Side-chain choices for a minibinder against DNA polymerase III subunit chi

This site on the chi subunit of DNA polymerase III from Betaproteobacteria mixes aromatic and aliphatic side chains with threonines, backbone polar groups and charges. A binder has to cover the greasy parts without stranding polar groups, its own included, away from water.

The target sequence is: MTEIAFHFNAPDKLAYACRLLRKAVASGAKVVVTGDETSLQTLDTLLWTFSALEFLPHCRADSPLEQRMVSPIVLAAQIDGNEALPHHQVLLNLSDAVMPGYERFERTIEVVTLDEQDRQNARQRWKHYADRGYAITRHDLKLRENA

The starting design, a helical minibinder of 94 residues, is: SEDDELIPFISKDDLEFLSKLFNKNPKIAERILKAKIKAYKVRGKDEKEFKKAYEELKEAVLEIFEIFIKAAKEKKKEKLLKILKKVYNIIKNN

The predicted pose of the binder on its target:
């Protein structure tokens, strides 16, 4: 049963995603990132350029098999399709909805920004997991920032 | 890192602008990919080869940022240009 973690009060979803990916890869974790195509394209660009020296190899789920098998980070618009994902350790959800296929992962990470609509969408995702009996952990990013 | 602090100040339009520039430079993209794969394979196994791959990656990334900076100047994207120059200097000094 996947373990759910909600990371609240992220000042920017994609900047925080890059931070999460850095920490996860440094700890030896394998991450699948899902979200809408625009978010994945933006993250792809950031990983190729601004985060290049972080040594975070990544590919898309439709990349050649040899790239997928060596990439700790895979960007996938769908996680329940026929394409073979190389790992199911950590799911990072950048979308505003529960992603079908999340159940296959050992961990699911949800990110919530300060935007009110994003908070409302996150409440619906929380309710989905809670109604199904998943263990849910909270991480409040505001409490971690030194002022 | 400091570049994570700058990401929130880059608009979606500017990121799309940079993405299109990157896609026009497939030889630089190939160099970046090769260097990343090499570094990932030898990390923790061969420090000399890792440092070599790191310098190859750094060189290729600096080249694409030079292209980004030139294009941002030509399009008078002043806010983006300041960000690009700051990131360029961070990369160069590492």
């Amino acid at each position: 049963m996947t373990e759910i973690a909600f990371h609240f009060n992220a000042p920017d979803k994609l900047a925080y995603a890059c931070r999460l990916l850095r920490k996860a890869v440094a700890s030896g974790a394998k991450v699948v990132v899902t979200g809408d195509e625009t978010s994945l394209q933006t993250l792809d660009t950031l990983l190729w350029t601004f985060s290049a020296l972080e040594f975070l190899p990544h590919c898309r789920a439709d990349s050649p098999l040899e790239q997928r098998m060596v990439s700790p980070i895979v960007l996938a618009a769908q996680i329940d399709g026929n394409e073979a994902l190389p790992h199911h350790q950590v799911l990072l959800n950048l979308s505003d909805a529960v992603m079908p296929g999340y159940e296959r992962f050992e961990r699911t990470i949800e990110v919530v920004t300060l935007d009110e609509q994003d908070r409302q969408n996150a409440r619906q995702r929380w309710k989905h997991y809670a109604d199904r009996g998943y263990a849910i952990t909270r991480h409040d990013l505001k409490l971690r920032e030194n002022a | 890192s400091e570049d994570d602090e700058l990401i929130p100040f880059i608009s979606k339009d500017d990121l799309e602008f940079l993405s299109k520039l990157f896609n026009k430079n497939p030889k630089i993209a190939e160099r970046i990919l090769k260097a990343k794969i090499k570094a990932y394979k030898v990390r923790g196994k061969d420090e000399k080869e890792f440092k070599k791959a790191y310098e190859e990656l750094k060189e290729a990334v600096l080249e694409i940022f030079e292209i980004f900076i030139k294009a941002a100047k030509e399009k008078k994207k002043e806010k983006l240009l300041k960000i690009l120059k700051k990131v360029y200097n961070i990369i160069k000094n590492n």

Every structure here, and every gain, loss or tie, is computed rather than measured. Each mutant is built on and compared with the reference, meaning the best design so far.

The S19Y mutant is predicted to bind about as well as the starting design. In helix 2, the binder's S19 sits against target T45 and hydrogen bonds to it. Tyrosine gives up that bond but touches both Q41 and T45 of the target. The extra coverage may offset the loss, and serine stays.

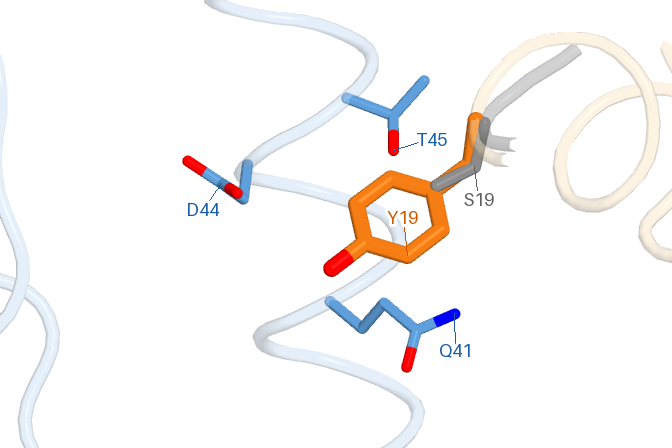
S19Y beside target Q41, D44 and T45, with the old side chain in gray, the new one in orange and target residues in blue. These views use one predicted model apiece and draw its polar contacts as dashes; the text follows the consensus of the predictions, so the two can differ.

When K36N is introduced, the modelled complex is far tighter. In helix 3, lysine hydrogen bonds to the backbone of target L47 and touches A52, whereas asparagine lies against target W48 and P57. Binder F22 and Y54 also pick up target T45 and L53, respectively. A short, neutral side chain is probably easier to bury here than a long, charged one. This mutant becomes the reference.

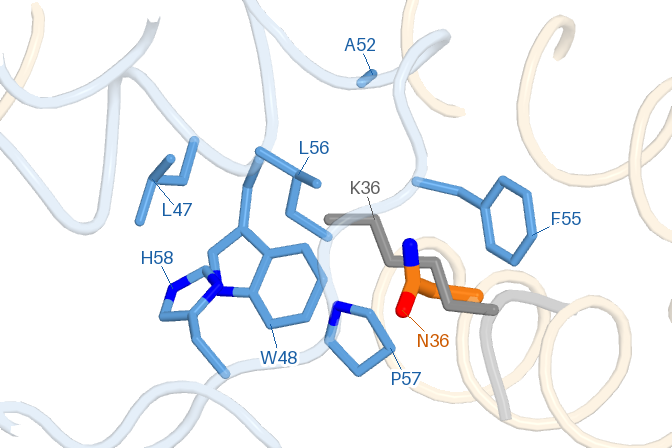
K36N among target L47, W48, A52 and P57.

I32Y on the binder: predicted binding is sharply down. Either residue at this helix 3 position contacts target W48, but with tyrosine, binder F22 loses target T45 and T49, and binder P8 loses target A15. New contacts form elsewhere, which suggests that the bulky ring shifts the interface into a poorer fit. Isoleucine is retained.

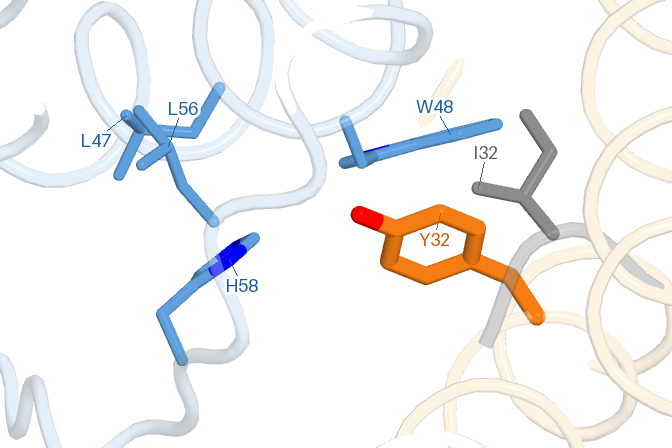
I32Y near target L47, W48, L56 and H58.

The L15K mutant is expected to bind much more tightly than the reference. Leucine at this helix 2 position touches target T42. Lysine keeps that contact, reaches target L46 and forms a salt bridge with target D12. Its methylenes apparently do the leucine's job while its charged tip finds a partner. L15K is carried forward alongside K36N.

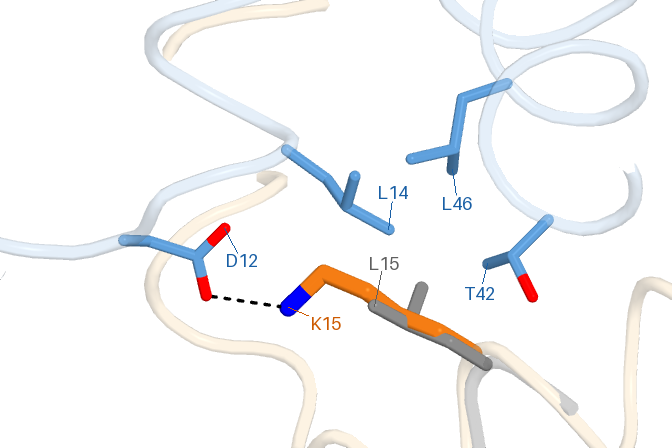
L15K with target D12, L14, T42 and L46.

With I32L and V87F introduced together, the computed complex is weaker. Binder position 32 still meets target W48, and position 87, in helix 5, still meets target F50, while a backbone hydrogen bond from binder S1 to target E54 disappears. This mutant alone cannot tell us which substitution is responsible, and the pair is dropped.

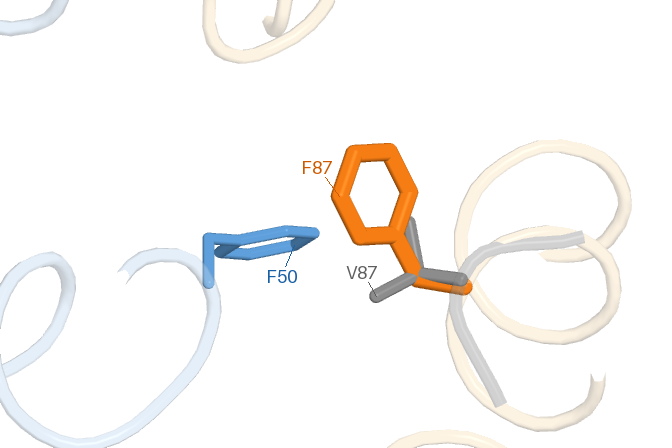
V87F next to target F50.

I32L alone on the binder: predicted binding is essentially flat. Leucine rests on target W48 as isoleucine does, and the reference is unchanged. That points to V87F as the likely liability in the preceding pair, perhaps because a phenyl ring is too large for the space beside target F50.

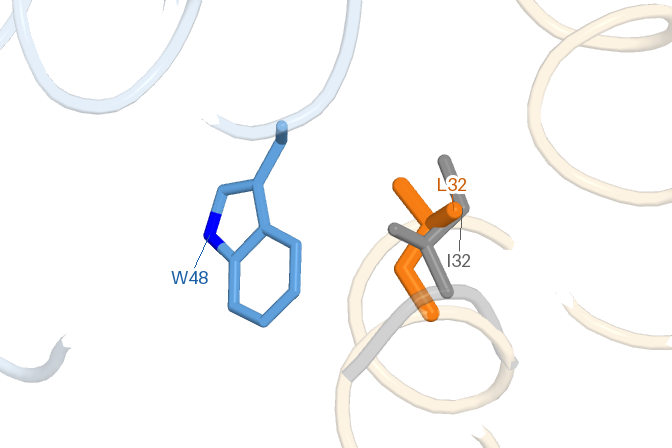
I32L next to target W48.

The L18I mutant should, by prediction, roughly match the reference. Both isomers reach target F50 from helix 2, so the location of the branch seems to matter little. Leucine stays.

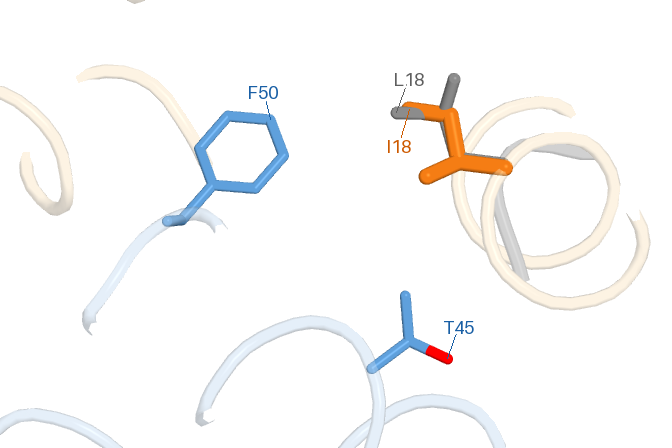
L18I with target T45 and F50.

When N36Q is introduced, the predicted complex is weaker. Glutamine keeps the contact with target W48 and even adds a hydrogen bond to the backbone of target A52, so the contacts do not explain the drop. Since asparagine outranks both glutamine and lysine, a reasonable inference is that this spot suits a short side chain. The binder keeps N36.

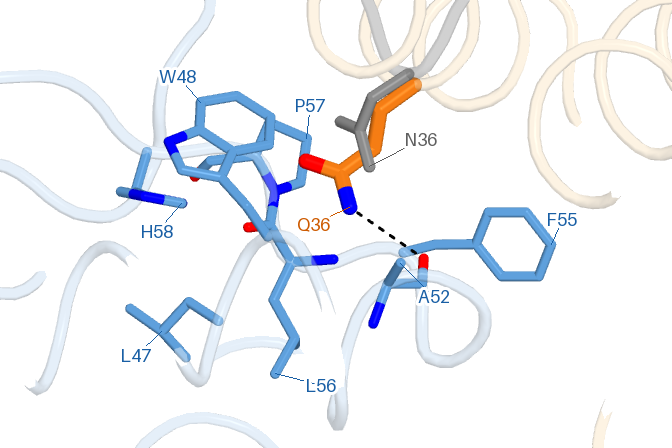
N36Q among target W48, A52, F55 and P57.

D3I with V61N on the binder: computed binding is about level. In helix 1, isoleucine replaces an aspartate close to the like-charged target E54 and makes contact with target F50. In helix 4, position 61 trades its contact with target A52 for one with T49, plus hydrogen bonds to the target backbone at W48 and T49. The substitutions could each be neutral or could cancel, and neither is kept.

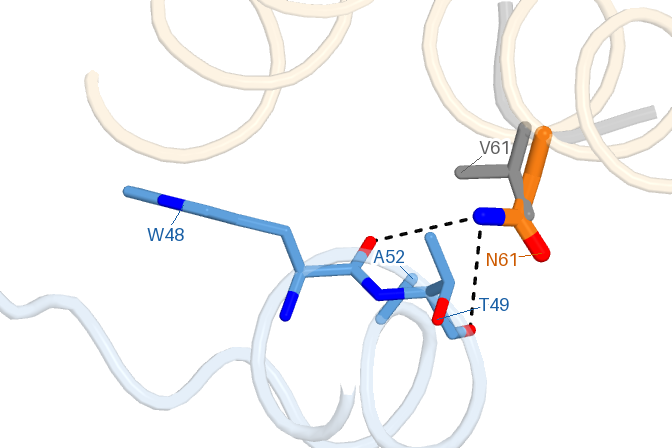
V61N beside target W48, T49 and A52.

The P8A mutant is predicted to bind about as tightly as the reference. Proline in helix 1 sits against target A15, while alanine only grazes target D12 and A15. The ring's contact appears to be worth little, but with nothing gained, proline remains.

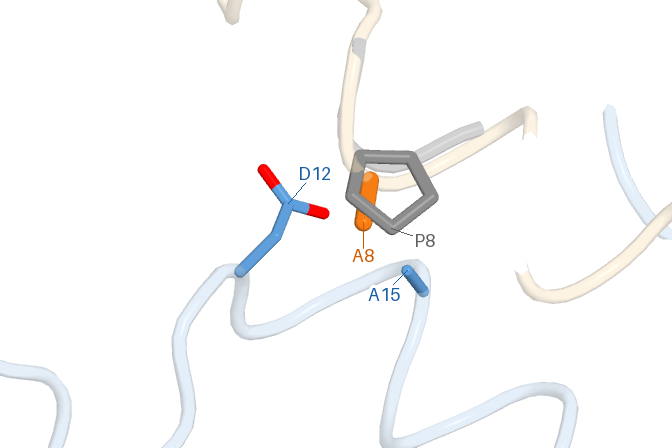
P8A near target D12 and A15.

When E16D is introduced, modelled affinity hardly changes. Glutamate in helix 2 leans on target T38, and the shorter aspartate hydrogen bonds to target T42 instead. This looks like an even trade that preserves the charge, and the reference stands.

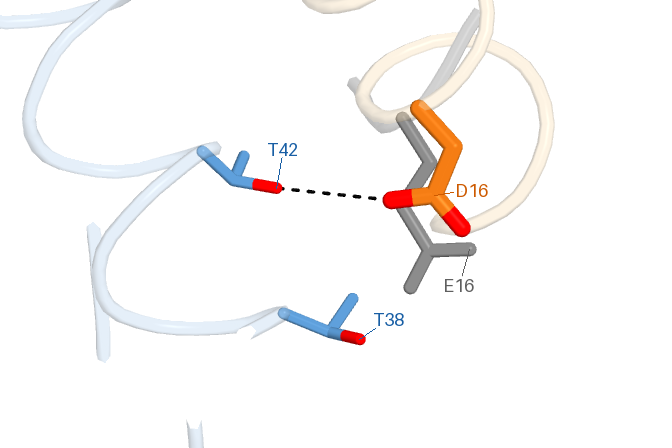
E16D with target T38 and T42.

D3P with K41L on the binder: predicted binding is up. Proline removes the negative charge near target E54 and contacts target F50. In helix 3, leucine gives up the lysine's salt bridge to target E66 for nonpolar contact with target V70. Binder N36 also gains a hydrogen bond to the backbone of target A52. Less repulsion and more hydrophobic contact are both plausible causes, but neither substitution is tested alone, so the credit belongs to the pair. Both enter the reference.

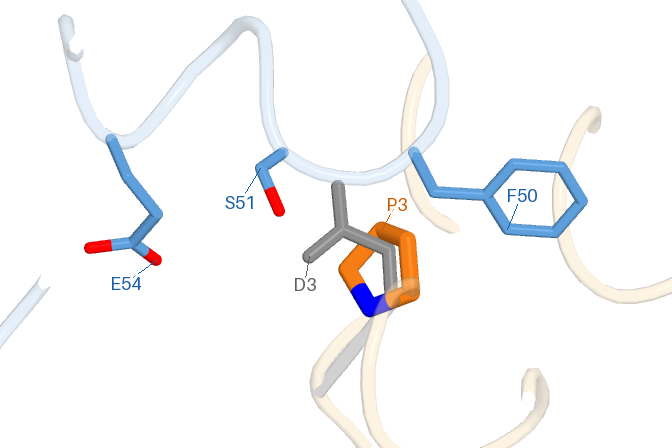
D3P near target F50, S51 and E54.

The L18V mutant is expected to bind as well as this new reference, or thereabouts. Valine no longer reaches target F50 and only brushes T45. Several other binder residues cover that ring, which may be why position 18 tolerates both isoleucine and valine. Leucine is kept.

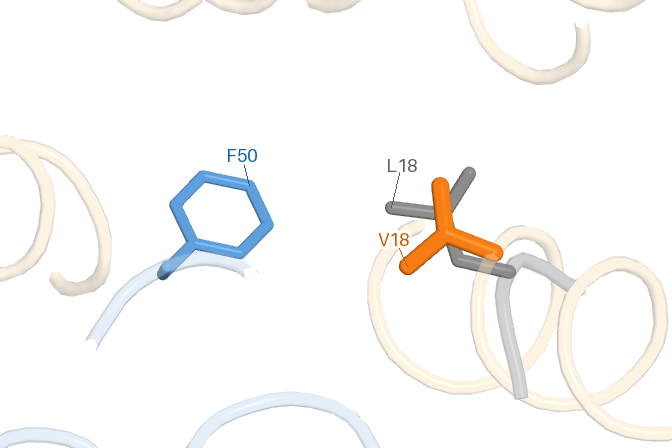
L18V shown with target F50.

When R43K is introduced, the computed complex is much weaker. Arginine, in the loop after helix 3, lies against target F55, whereas lysine has no lasting contact with the target. Binder P8 and L57 also lose target D12 and A52, respectively. Since the charge is unchanged, the likely difference is arginine's reach and flat guanidinium group, which suits an aromatic neighbor. Arginine stays.

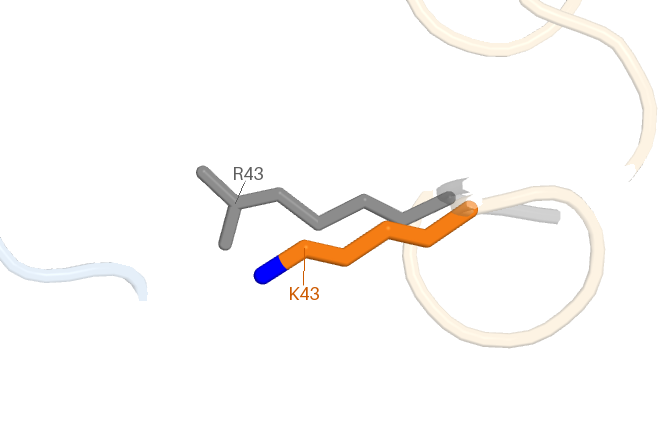
R43K, with the old binder superimposed on the new pose and no target residue near enough to draw.

I91R on the binder: predicted binding is far below the reference. In helix 5, isoleucine only skims target T49 and L53, and arginine only skims F50 and L53, so direct contacts explain little. Farther away, binder P3 loses target F50 and binder I7 loses target A15. A long, charged side chain here may disturb how helix 1 sits, and the substitution is not kept.

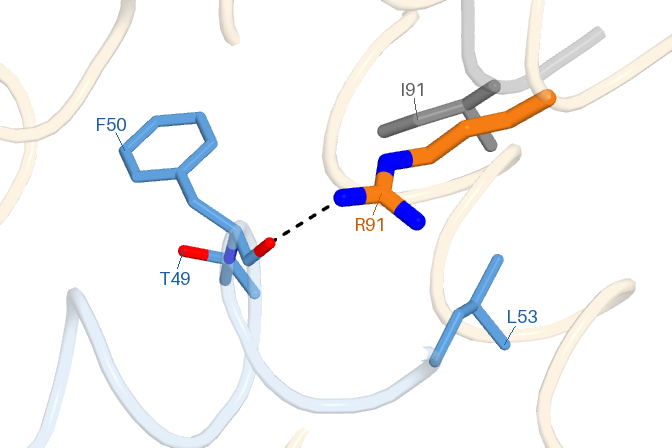
I91R with target T49, F50 and L53.

The best design overall carries D3P, L15K, K36N and K41L. It is predicted to bind far better than the start, with a confidently modelled interface.

Its sequence is: SEPDELIPFISKDDKEFLSKLFNKNPKIAERILKANIKAYLVRGKDEKEFKKAYEELKEAVLEIFEIFIKAAKEKKKEKLLKILKKVYNIIKNN

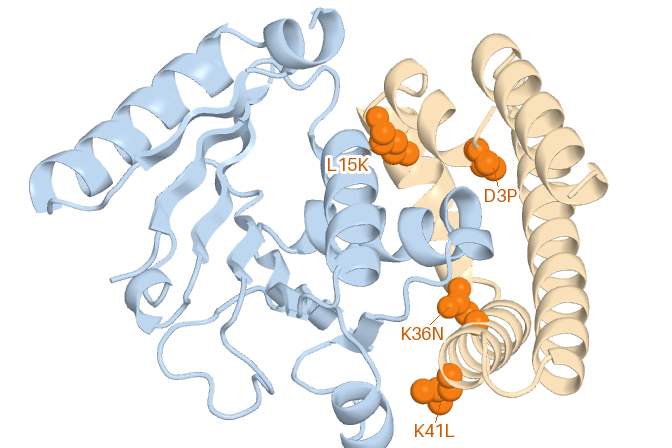
The whole final complex, with the target in pale blue, the binder in pale orange and side chains that differ from the start as orange spheres.

For this target, the predictions favor a binder that covers three aromatic residues. Target W48 is met by binder F22, I32, L33 and N36. Target F50 is surrounded by binder P3, I7, I10, L18, F65 and V87. Target F55 lies against the binder's A39, R43, F50, Y54 and L57.

Within that arrangement, they favor a short neutral amide at binder position 36, isoleucine or leucine at 32, arginine at 43 and probably a small aliphatic residue at 87. Around it, they favor lysine at 15 to pair with target D12, and proline at 3 together with leucine at 41. Binder positions 8, 16, 18 and 19 tolerate the alternatives tried. The choices they disfavor are longer side chains at 36, aromatic bulk at 32 and probably 87, arginine in place of isoleucine at 91, and lysine as a stand-in for arginine at 43.